Substitutions in an antibody Fv against the kinase RsbW

The target is the serine-protein kinase RsbW from Gammaproteobacteria: MLRIERIHLLSRADMLKPLRKFMRQLAKKQGCSEENIECLVMAINEACMNVIQHAYNNKNNEEIIVEFYKQKNELIIKVIDFANCVDISQIKSRDLKEIRPGGLGVHIINEVMDSVEYKHGLNEKGNVLEMRKQLNKCVSDS

The starting Fv has a heavy chain (HC) and a light chain (LC), each numbered sequentially: VH: QVQLVQSGAEVKKPGASVKVSCKAFGYSLLPYIMHWVRQAPGQGLEWVGWIDEDDGETNYAQKFQGRVTMTRDTSISTAYMELSRLRSDDTAVYYCARHAVLIPPDIIWGQGTMVTVSS VL: DIQMTQSPSSVSASVGDRVTIACRASESIDYNFNWYQQRPGKAPQLLIYAANKLKSGVPSRFSGSGSGTDFTLTINSLQPEDFATYYCQQNSGDTWTFGGGTKLEIK

All structures and binding effects described here are computed predictions, not measurements.

Trial 1 combines HC p.Val101Ile in CDR-H3 with LC p.Ile29Ser in CDR-L1. The valine rests against target Met15 and Pro18, while LC Ile29 has no steady contact with the target. Computed binding goes down, so the starting design remains the reference, the best design so far. HC Ile101 keeps the valine's partners, and LC Tyr31 gains contact with target Arg12 and Asn60, but hydrogen bonds from HC Leu102 to target His8 and from LC Tyr49 to target Glu63 disappear. Either substitution may have shifted the neighboring loops.

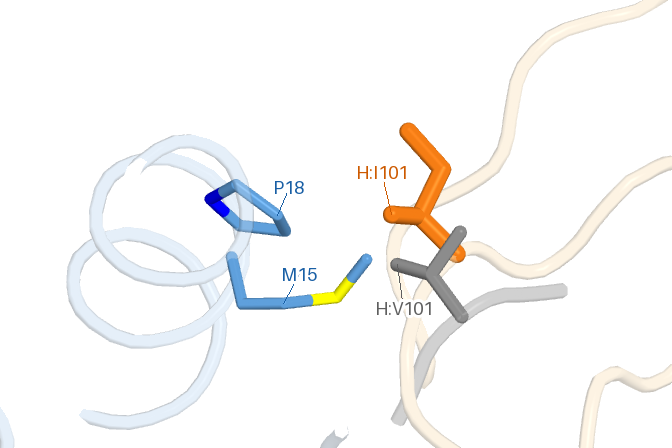
Close-up of HC p.Val101Ile with target Met15 and Pro18, showing the old side chain in gray, the new one in orange and target residues in blue. Only one of the repeated predictions is pictured each time, with dashes for its possible hydrogen bonds; a bond that most other predictions lack is treated as absent in the text.

Trial 2 pairs HC p.Ile103Arg with LC p.Tyr31Asn. The isoleucine, in CDR-H3, shares a backbone hydrogen bond with target His8, and the tyrosine, in CDR-L1, leans on target Asn61. The variant is predicted to bind far more weakly and is dropped. It cannot be placed reliably on the target, so its contacts are unknown. A long, charged side chain beside the backbone pairing could be responsible, as could the loss of the aromatic ring.

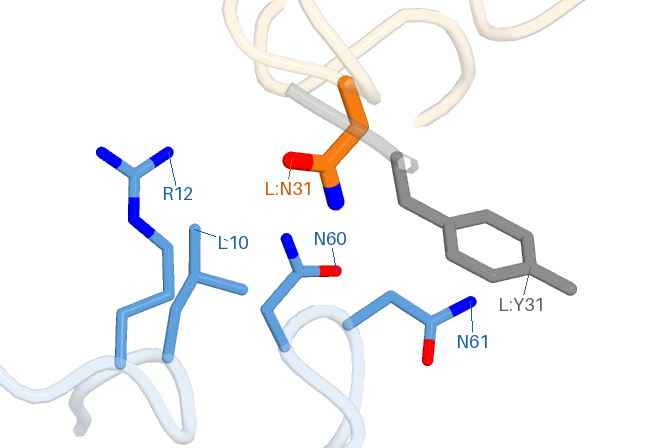
Close-up of LC p.Tyr31Asn with target Leu10, Arg12, Asn60 and Asn61.

Trial 3 makes HC p.Asp55His and HC p.Val101Asn. The aspartate, in CDR-H2, forms salt bridges with target Lys17 and Lys21, and the valine covers target Met15 and Pro18. Computed binding falls sharply, and the reference stands. Again no trustworthy arrangement of the complex emerges. Removing a negative charge near lysines and putting a polar amide on a nonpolar patch are both plausible costs, but the trial cannot separate them.

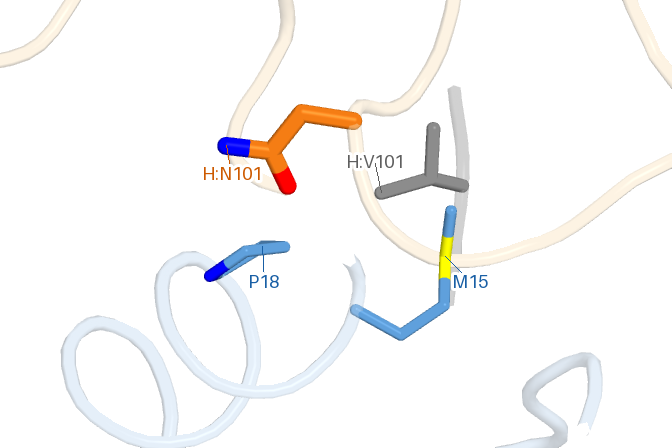
Close-up of HC p.Val101Asn, laid onto the earlier design's pose, with target Met15 and Pro18.

Trial 4 introduces HC p.Ile103Asn and LC p.Asn32Asp. The isoleucine bonds to target His8 through its backbone, while LC Asn32, in CDR-L1, hydrogen-bonds to target Arg12 and Asn60. This design is predicted to bind more tightly and becomes the reference. LC Asp32 forms a salt bridge with target Arg12, whereas HC Asn103 only grazes target His8. Elsewhere, LC Ala50 gains a backbone hydrogen bond to target Asn61, and some HC packing is rearranged. Giving the arginine a charged partner is a likely benefit, although neither substitution is tested alone.

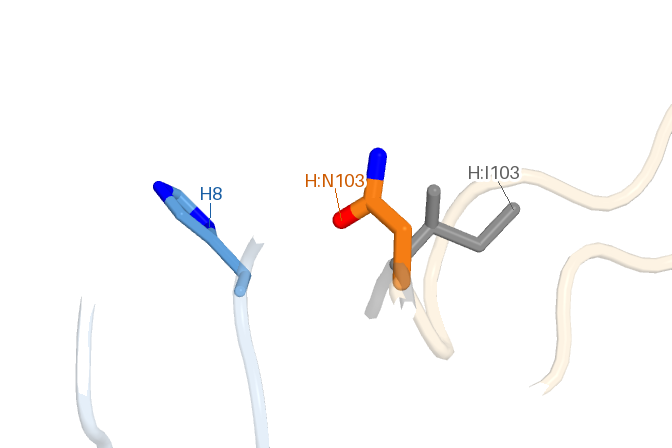
Close-up of HC p.Ile103Asn with target His8.

Trial 5 tests HC p.Pro31Leu in CDR-H1, where the proline sits against Phe22 on a target helix. The substitution is expected to hurt and is not kept. The leucine touches target Pro18 and Lys21 instead of Phe22. Some contacts form elsewhere, but HC Leu29 and Leu30 lose their packing against target Lys29 and Glu5, and HC Asp54 loses its hydrogen bond to target Gln25. Replacing the rigid proline may reseat the loop unfavorably in this background.

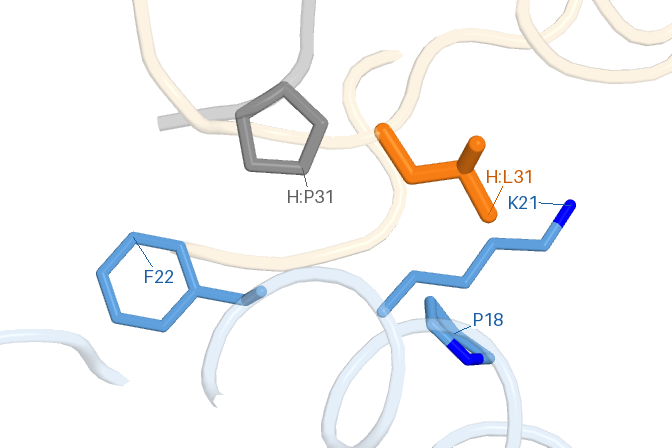
Close-up of HC p.Pro31Leu with target Pro18, Lys21 and Phe22.

Trial 6 makes LC p.Gly93Asn in CDR-L3, at a glycine with no lasting target contact. Computed binding is essentially unchanged, and the glycine stays. The asparagine finds no partner either, which suggests that this position lies outside the working interface.

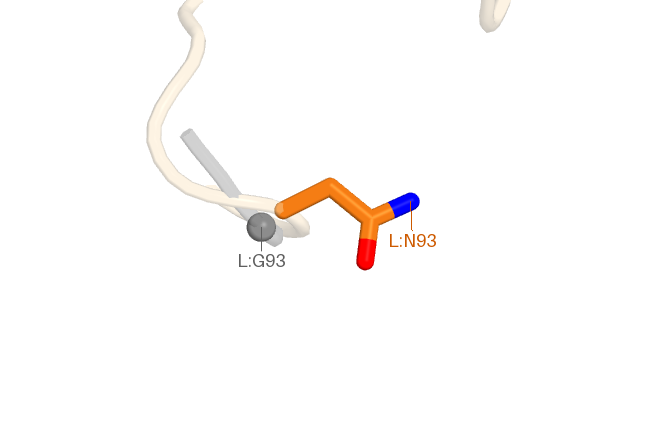
Close-up of LC p.Gly93Asn, with no target residue near enough to be drawn.

Trial 7 combines HC p.Leu30Ile with LC p.Asp30Thr. The CDR-H1 leucine lies against target Glu5, Ile7 and Phe22, and the CDR-L1 aspartate hydrogen-bonds to target Asn60. The pair is predicted to bind more weakly and is discarded. HC Ile30 retains only target Phe22, and LC Thr30 hardly reaches target Asn60. Neighboring residues gain some packing, but the bond from HC Asp54 to target Gln25 is lost. Both new side chains branch close to the backbone, which may keep them from reaching the old partners.

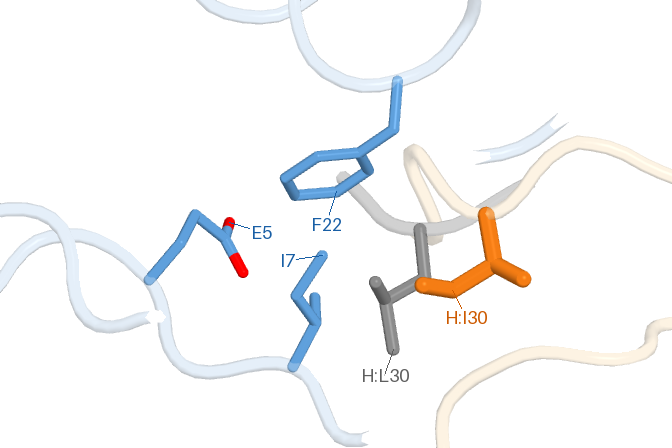
Close-up of HC p.Leu30Ile with target Glu5, Ile7 and Phe22.

Trial 8 tests HC p.Pro105Asp in CDR-H3. In the current reference, this proline has no steady partner on the target. Computed binding goes up, and the substitution is carried forward. The aspartate merely brushes target His8, while the framework residue LC Tyr49 now settles against that histidine. The benefit may be indirect, with removal of the proline ring letting nearby residues fit the target strand more closely.

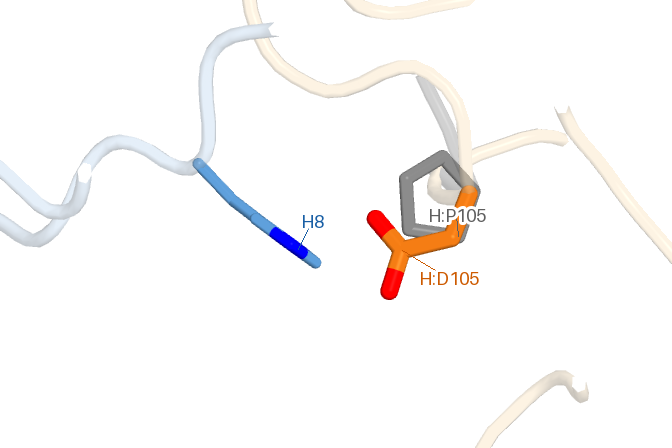
Close-up of HC p.Pro105Asp with target His8.

Trial 9 joins HC p.Pro31Leu to HC p.Glu53Asp. The proline touches target Phe22, and the CDR-H2 glutamate has no regular contact. Predicted binding stays level, so neither is adopted. HC Leu31 meets target Lys21 and Phe22, while HC Asp53 remains unengaged. CDR-H1 gains packing against target Leu26 and Lys29, but HC Leu102 draws away from target Ile7 and Leu9, so gains and losses may cancel.

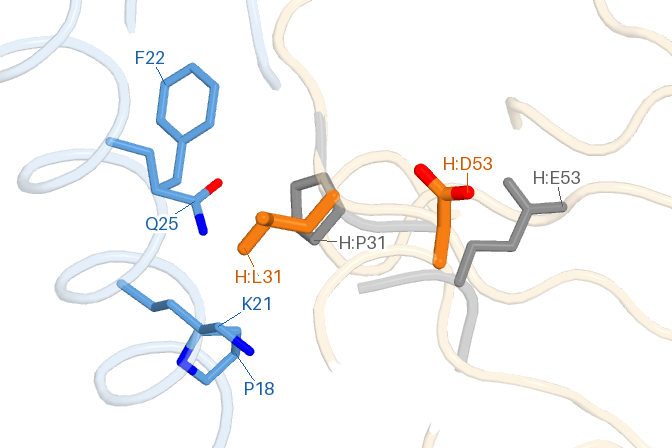
Close-up of HC p.Pro31Leu and HC p.Glu53Asp with target Pro18, Lys21, Phe22 and Gln25.

Trial 10 makes LC p.Lys53Leu in CDR-L2. The lysine lies along target Asn61 and Glu63 and hydrogen-bonds to the backbone of that asparagine. The variant is predicted to bind more weakly, and the lysine is retained. The leucine touches only target Glu63, and the bond from LC Ala50 to target Asn61 also goes. This polar, acidic spot probably suits a long, positive hydrogen-bond donor better than a hydrocarbon side chain.

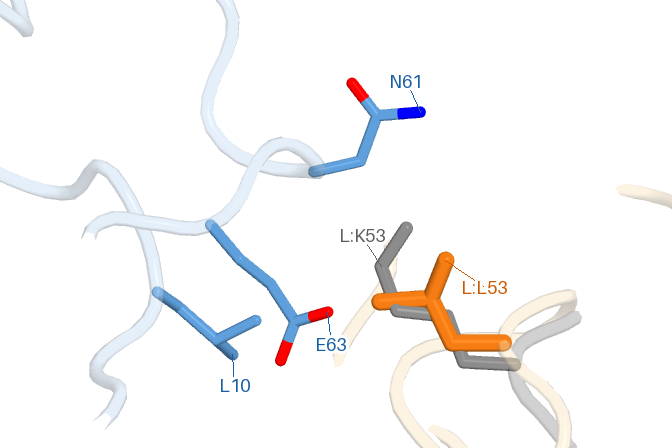
Close-up of LC p.Lys53Leu with target Leu10, Asn61 and Glu63.

Trial 11 applies HC p.Pro31Leu alone to the reference that now carries HC Asp105, where the proline still contacts target Phe22. Computed binding holds about steady, and the reference is unchanged. The leucine rests on target Lys21, and HC Leu102 again loses target Ile7 and Leu9, perhaps offset by a new hydrogen bond from LC Asn52 to target Asn61. Comparison with trial 5 shows that a substitution's predicted effect can depend on its background.

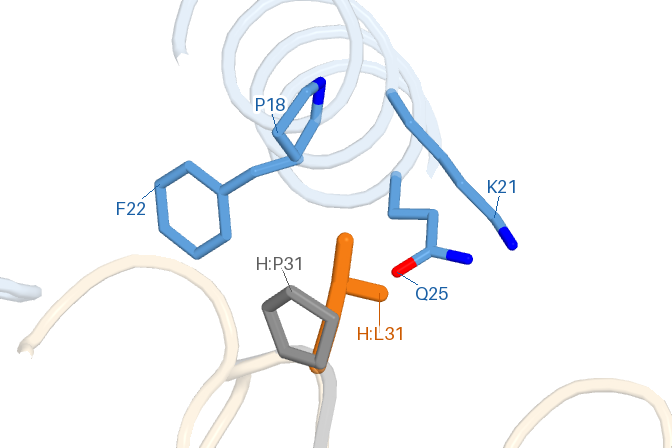
Close-up of HC p.Pro31Leu with target Pro18, Lys21, Phe22 and Gln25.

Trial 12 pairs HC p.Pro31Leu with HC p.Asp106Tyr. The proline sits on target Phe22, and the CDR-H3 aspartate has no stable target contact. Together they are expected to help, and both enter the reference. HC Leu31 now spans target Pro18, Lys21 and Phe22, and the HC Leu102 backbone hydrogen-bonds to those of target His8 and Leu9, although HC Leu30 leaves target Phe22. Since the leucine alone is neutral in trial 11, the tyrosine makes the difference in its presence. HC Tyr106 has no steady contact itself, so it may act by reshaping CDR-H3.

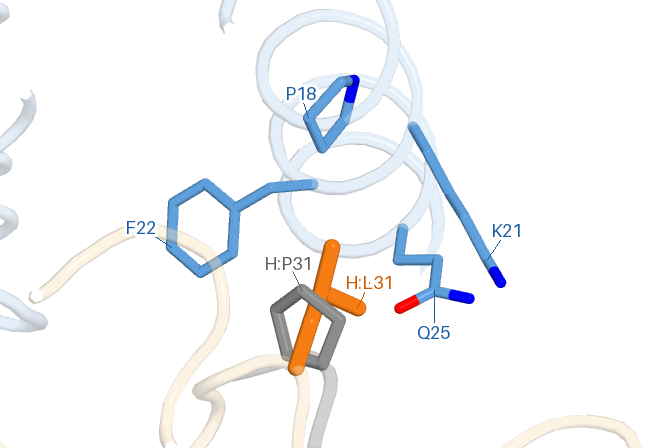
Close-up of HC p.Pro31Leu with target Pro18, Lys21, Phe22 and Gln25.

Trial 13 tests HC p.Asp55Asn. This aspartate forms salt bridges in the starting design but by now only skims target Lys21. There is no appreciable change in computed binding, and the aspartate stays. The asparagine is just as loosely engaged, so the charge here seems to matter little in this reference.

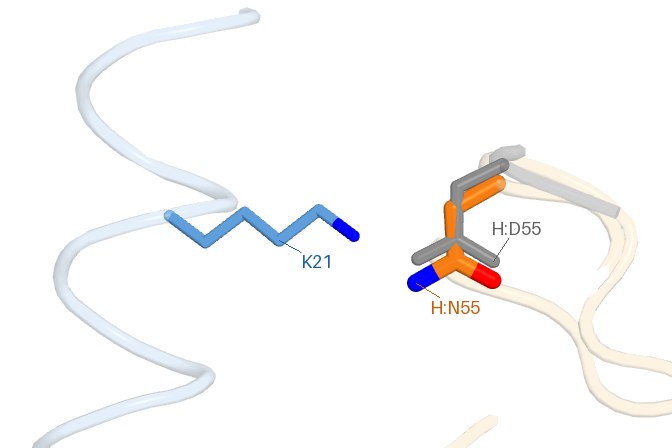
Close-up of HC p.Asp55Asn with target Lys21.

Trial 14 combines HC p.Leu30Tyr with HC p.Leu102Ile. HC Leu30 touches target Glu5, while HC Leu102 nestles among target Ile7, Pro18, Leu19 and Phe22 and pairs with the backbone of target His8 and Leu9. Computed binding goes down, and both leucines remain. The tyrosine finds no steady partner. The isoleucine loses target Leu19 and the backbone pairing, although its neighbors pick up contacts with target His8. Its different branching may fit the pocket less well, but either substitution could carry the cost.

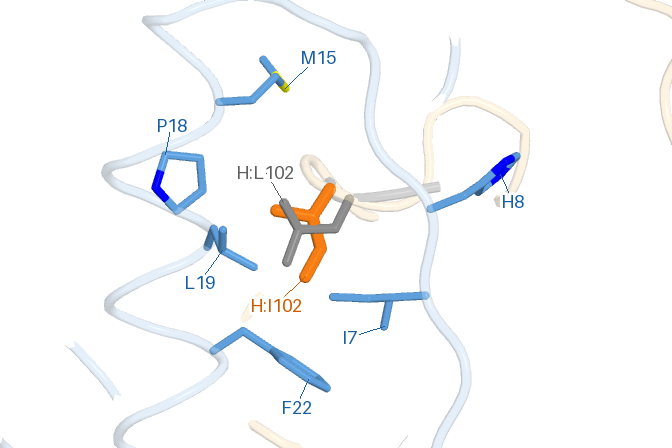
Close-up of HC p.Leu102Ile with target Ile7, His8, Met15, Pro18, Leu19 and Phe22.

Trial 15 makes HC p.Leu102Thr and LC p.Ala50Trp. The leucine fills the pocket just described, and the CDR-L2 alanine touches target Leu10 and bonds through its backbone to target Asn61. The combination is expected to hurt and is set aside. HC Thr102 keeps target Ile7, His8 and Pro18 but gives up Leu9, Leu19 and Phe22. LC Trp50 reaches target Leu9 and Leu10 but loses the bond to Asn61. Threonine is probably too small and polar for the pocket, and the bulky tryptophan may displace CDR-L2.

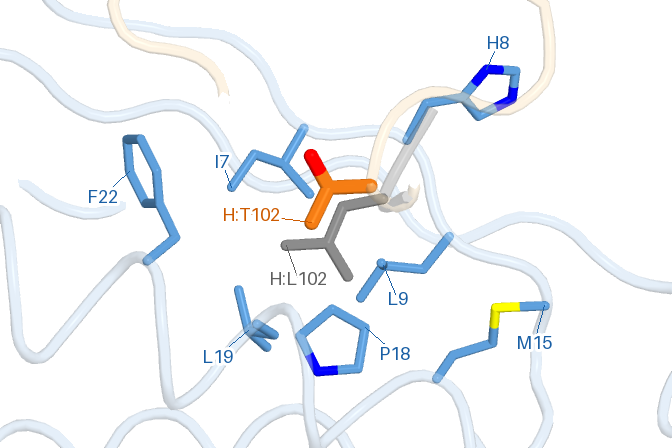
Close-up of HC p.Leu102Thr with target Ile7, His8, Leu9, Met15, Pro18, Leu19 and Phe22.

Trial 16 tests LC p.Tyr31His, where the tyrosine lies against Asn60 and Asn61 in a target loop. The variant is predicted to bind about as tightly as the reference, which is kept. The histidine maintains contact only with target Asn61, suggesting that a smaller aromatic ring can do much of the same work.

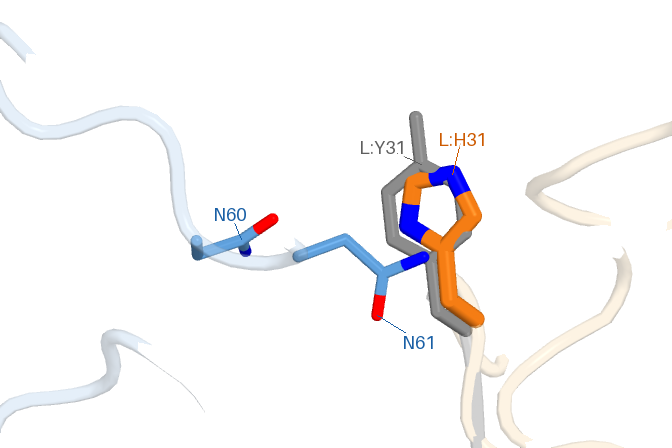
Close-up of LC p.Tyr31His with target Asn60 and Asn61.

Trial 17 introduces HC p.Leu29Asn and HC p.Pro104Asn. The leucine touches target Lys29 and bonds through its backbone to target Glu5, and the proline rests on target Leu10. Computed binding is much the same, so the reference stands. HC Asn29 keeps the backbone bond, lies against target Glu5 and Leu26, and hydrogen-bonds to target Lys29 and the backbone of target Ile4. HC Asn104 keeps target Leu10 and adds bonds to the backbone of target His8. The new hydrogen bonds may only repay the cost of stripping water from the amides.

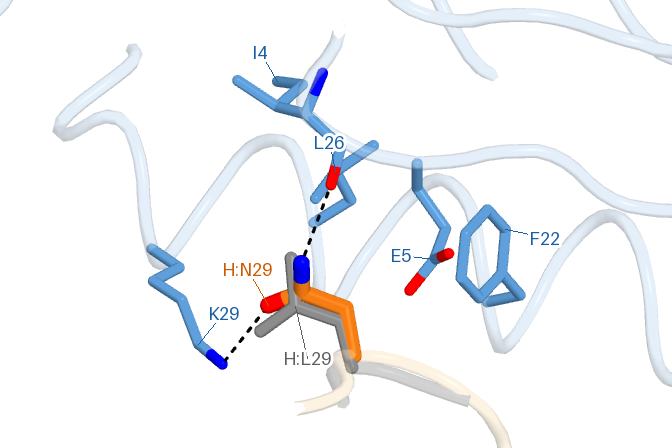
Close-up of HC p.Leu29Asn with target Ile4, Glu5, Phe22, Leu26 and Lys29.

The best design overall is the one from trial 12: VH: QVQLVQSGAEVKKPGASVKVSCKAFGYSLLLYIMHWVRQAPGQGLEWVGWIDEDDGETNYAQKFQGRVTMTRDTSISTAYMELSRLRSDDTAVYYCARHAVLNPDYIIWGQGTMVTVSS VL: DIQMTQSPSSVSASVGDRVTIACRASESIDYDFNWYQQRPGKAPQLLIYAANKLKSGVPSRFSGSGSGTDFTLTINSLQPEDFATYYCQQNSGDTWTFGGGTKLEIK

It carries HC p.Pro31Leu, HC p.Ile103Asn, HC p.Pro105Asp, HC p.Asp106Tyr and LC p.Asn32Asp. It is predicted to bind far more tightly than the starting Fv, and its interface is modelled with confidence.

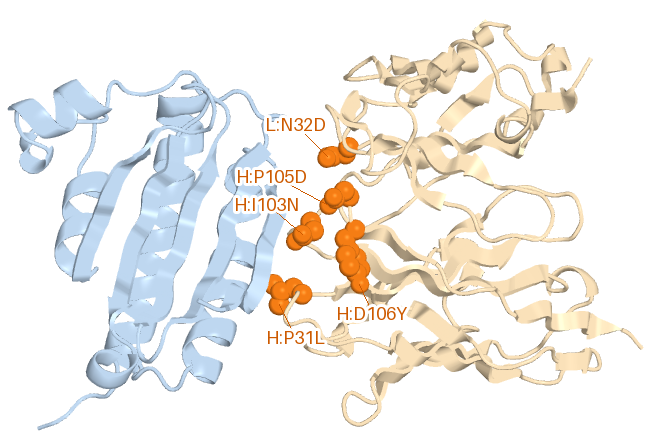
The whole final complex, with the target in pale blue, the binder in pale orange and the side chains that differ from the start as orange spheres.

Against this target, the predictions favor a nonpolar center with polar partners around it. Leucine at HC 102 fills the pocket between target Ile7 and the helix bearing Pro18, Leu19 and Phe22, while its backbone pairs with the target strand. HC Val101 adds nonpolar contact on that helix, as does HC Leu31, which is favored only alongside HC Tyr106. HC Ser28, Leu29 and Leu30 hold target Glu5. Around this center, the models favor acidic side chains at LC 32 and HC 54, facing target Arg12 and Lys21. Target Asn60, Asn61 and Glu63 are met by a hydrogen-bond acceptor at LC 30, aromatic rings at LC 31 and 49, a small residue at LC 50 and lysine at LC 53. HC 105 and 106 appear to contribute indirectly, with aspartate and tyrosine preferred to the starting residues.

The predictions argue against a nonpolar replacement for LC Lys53. With less certainty, because the substitutions come in pairs, they also disfavor isoleucine or threonine at HC 102, isoleucine or asparagine at HC 101, replacing HC Leu30, arginine at HC 103, losing the ring at LC 31 and adding bulk at LC 50. Extra hydrogen bonds do not by themselves guarantee tighter computed binding.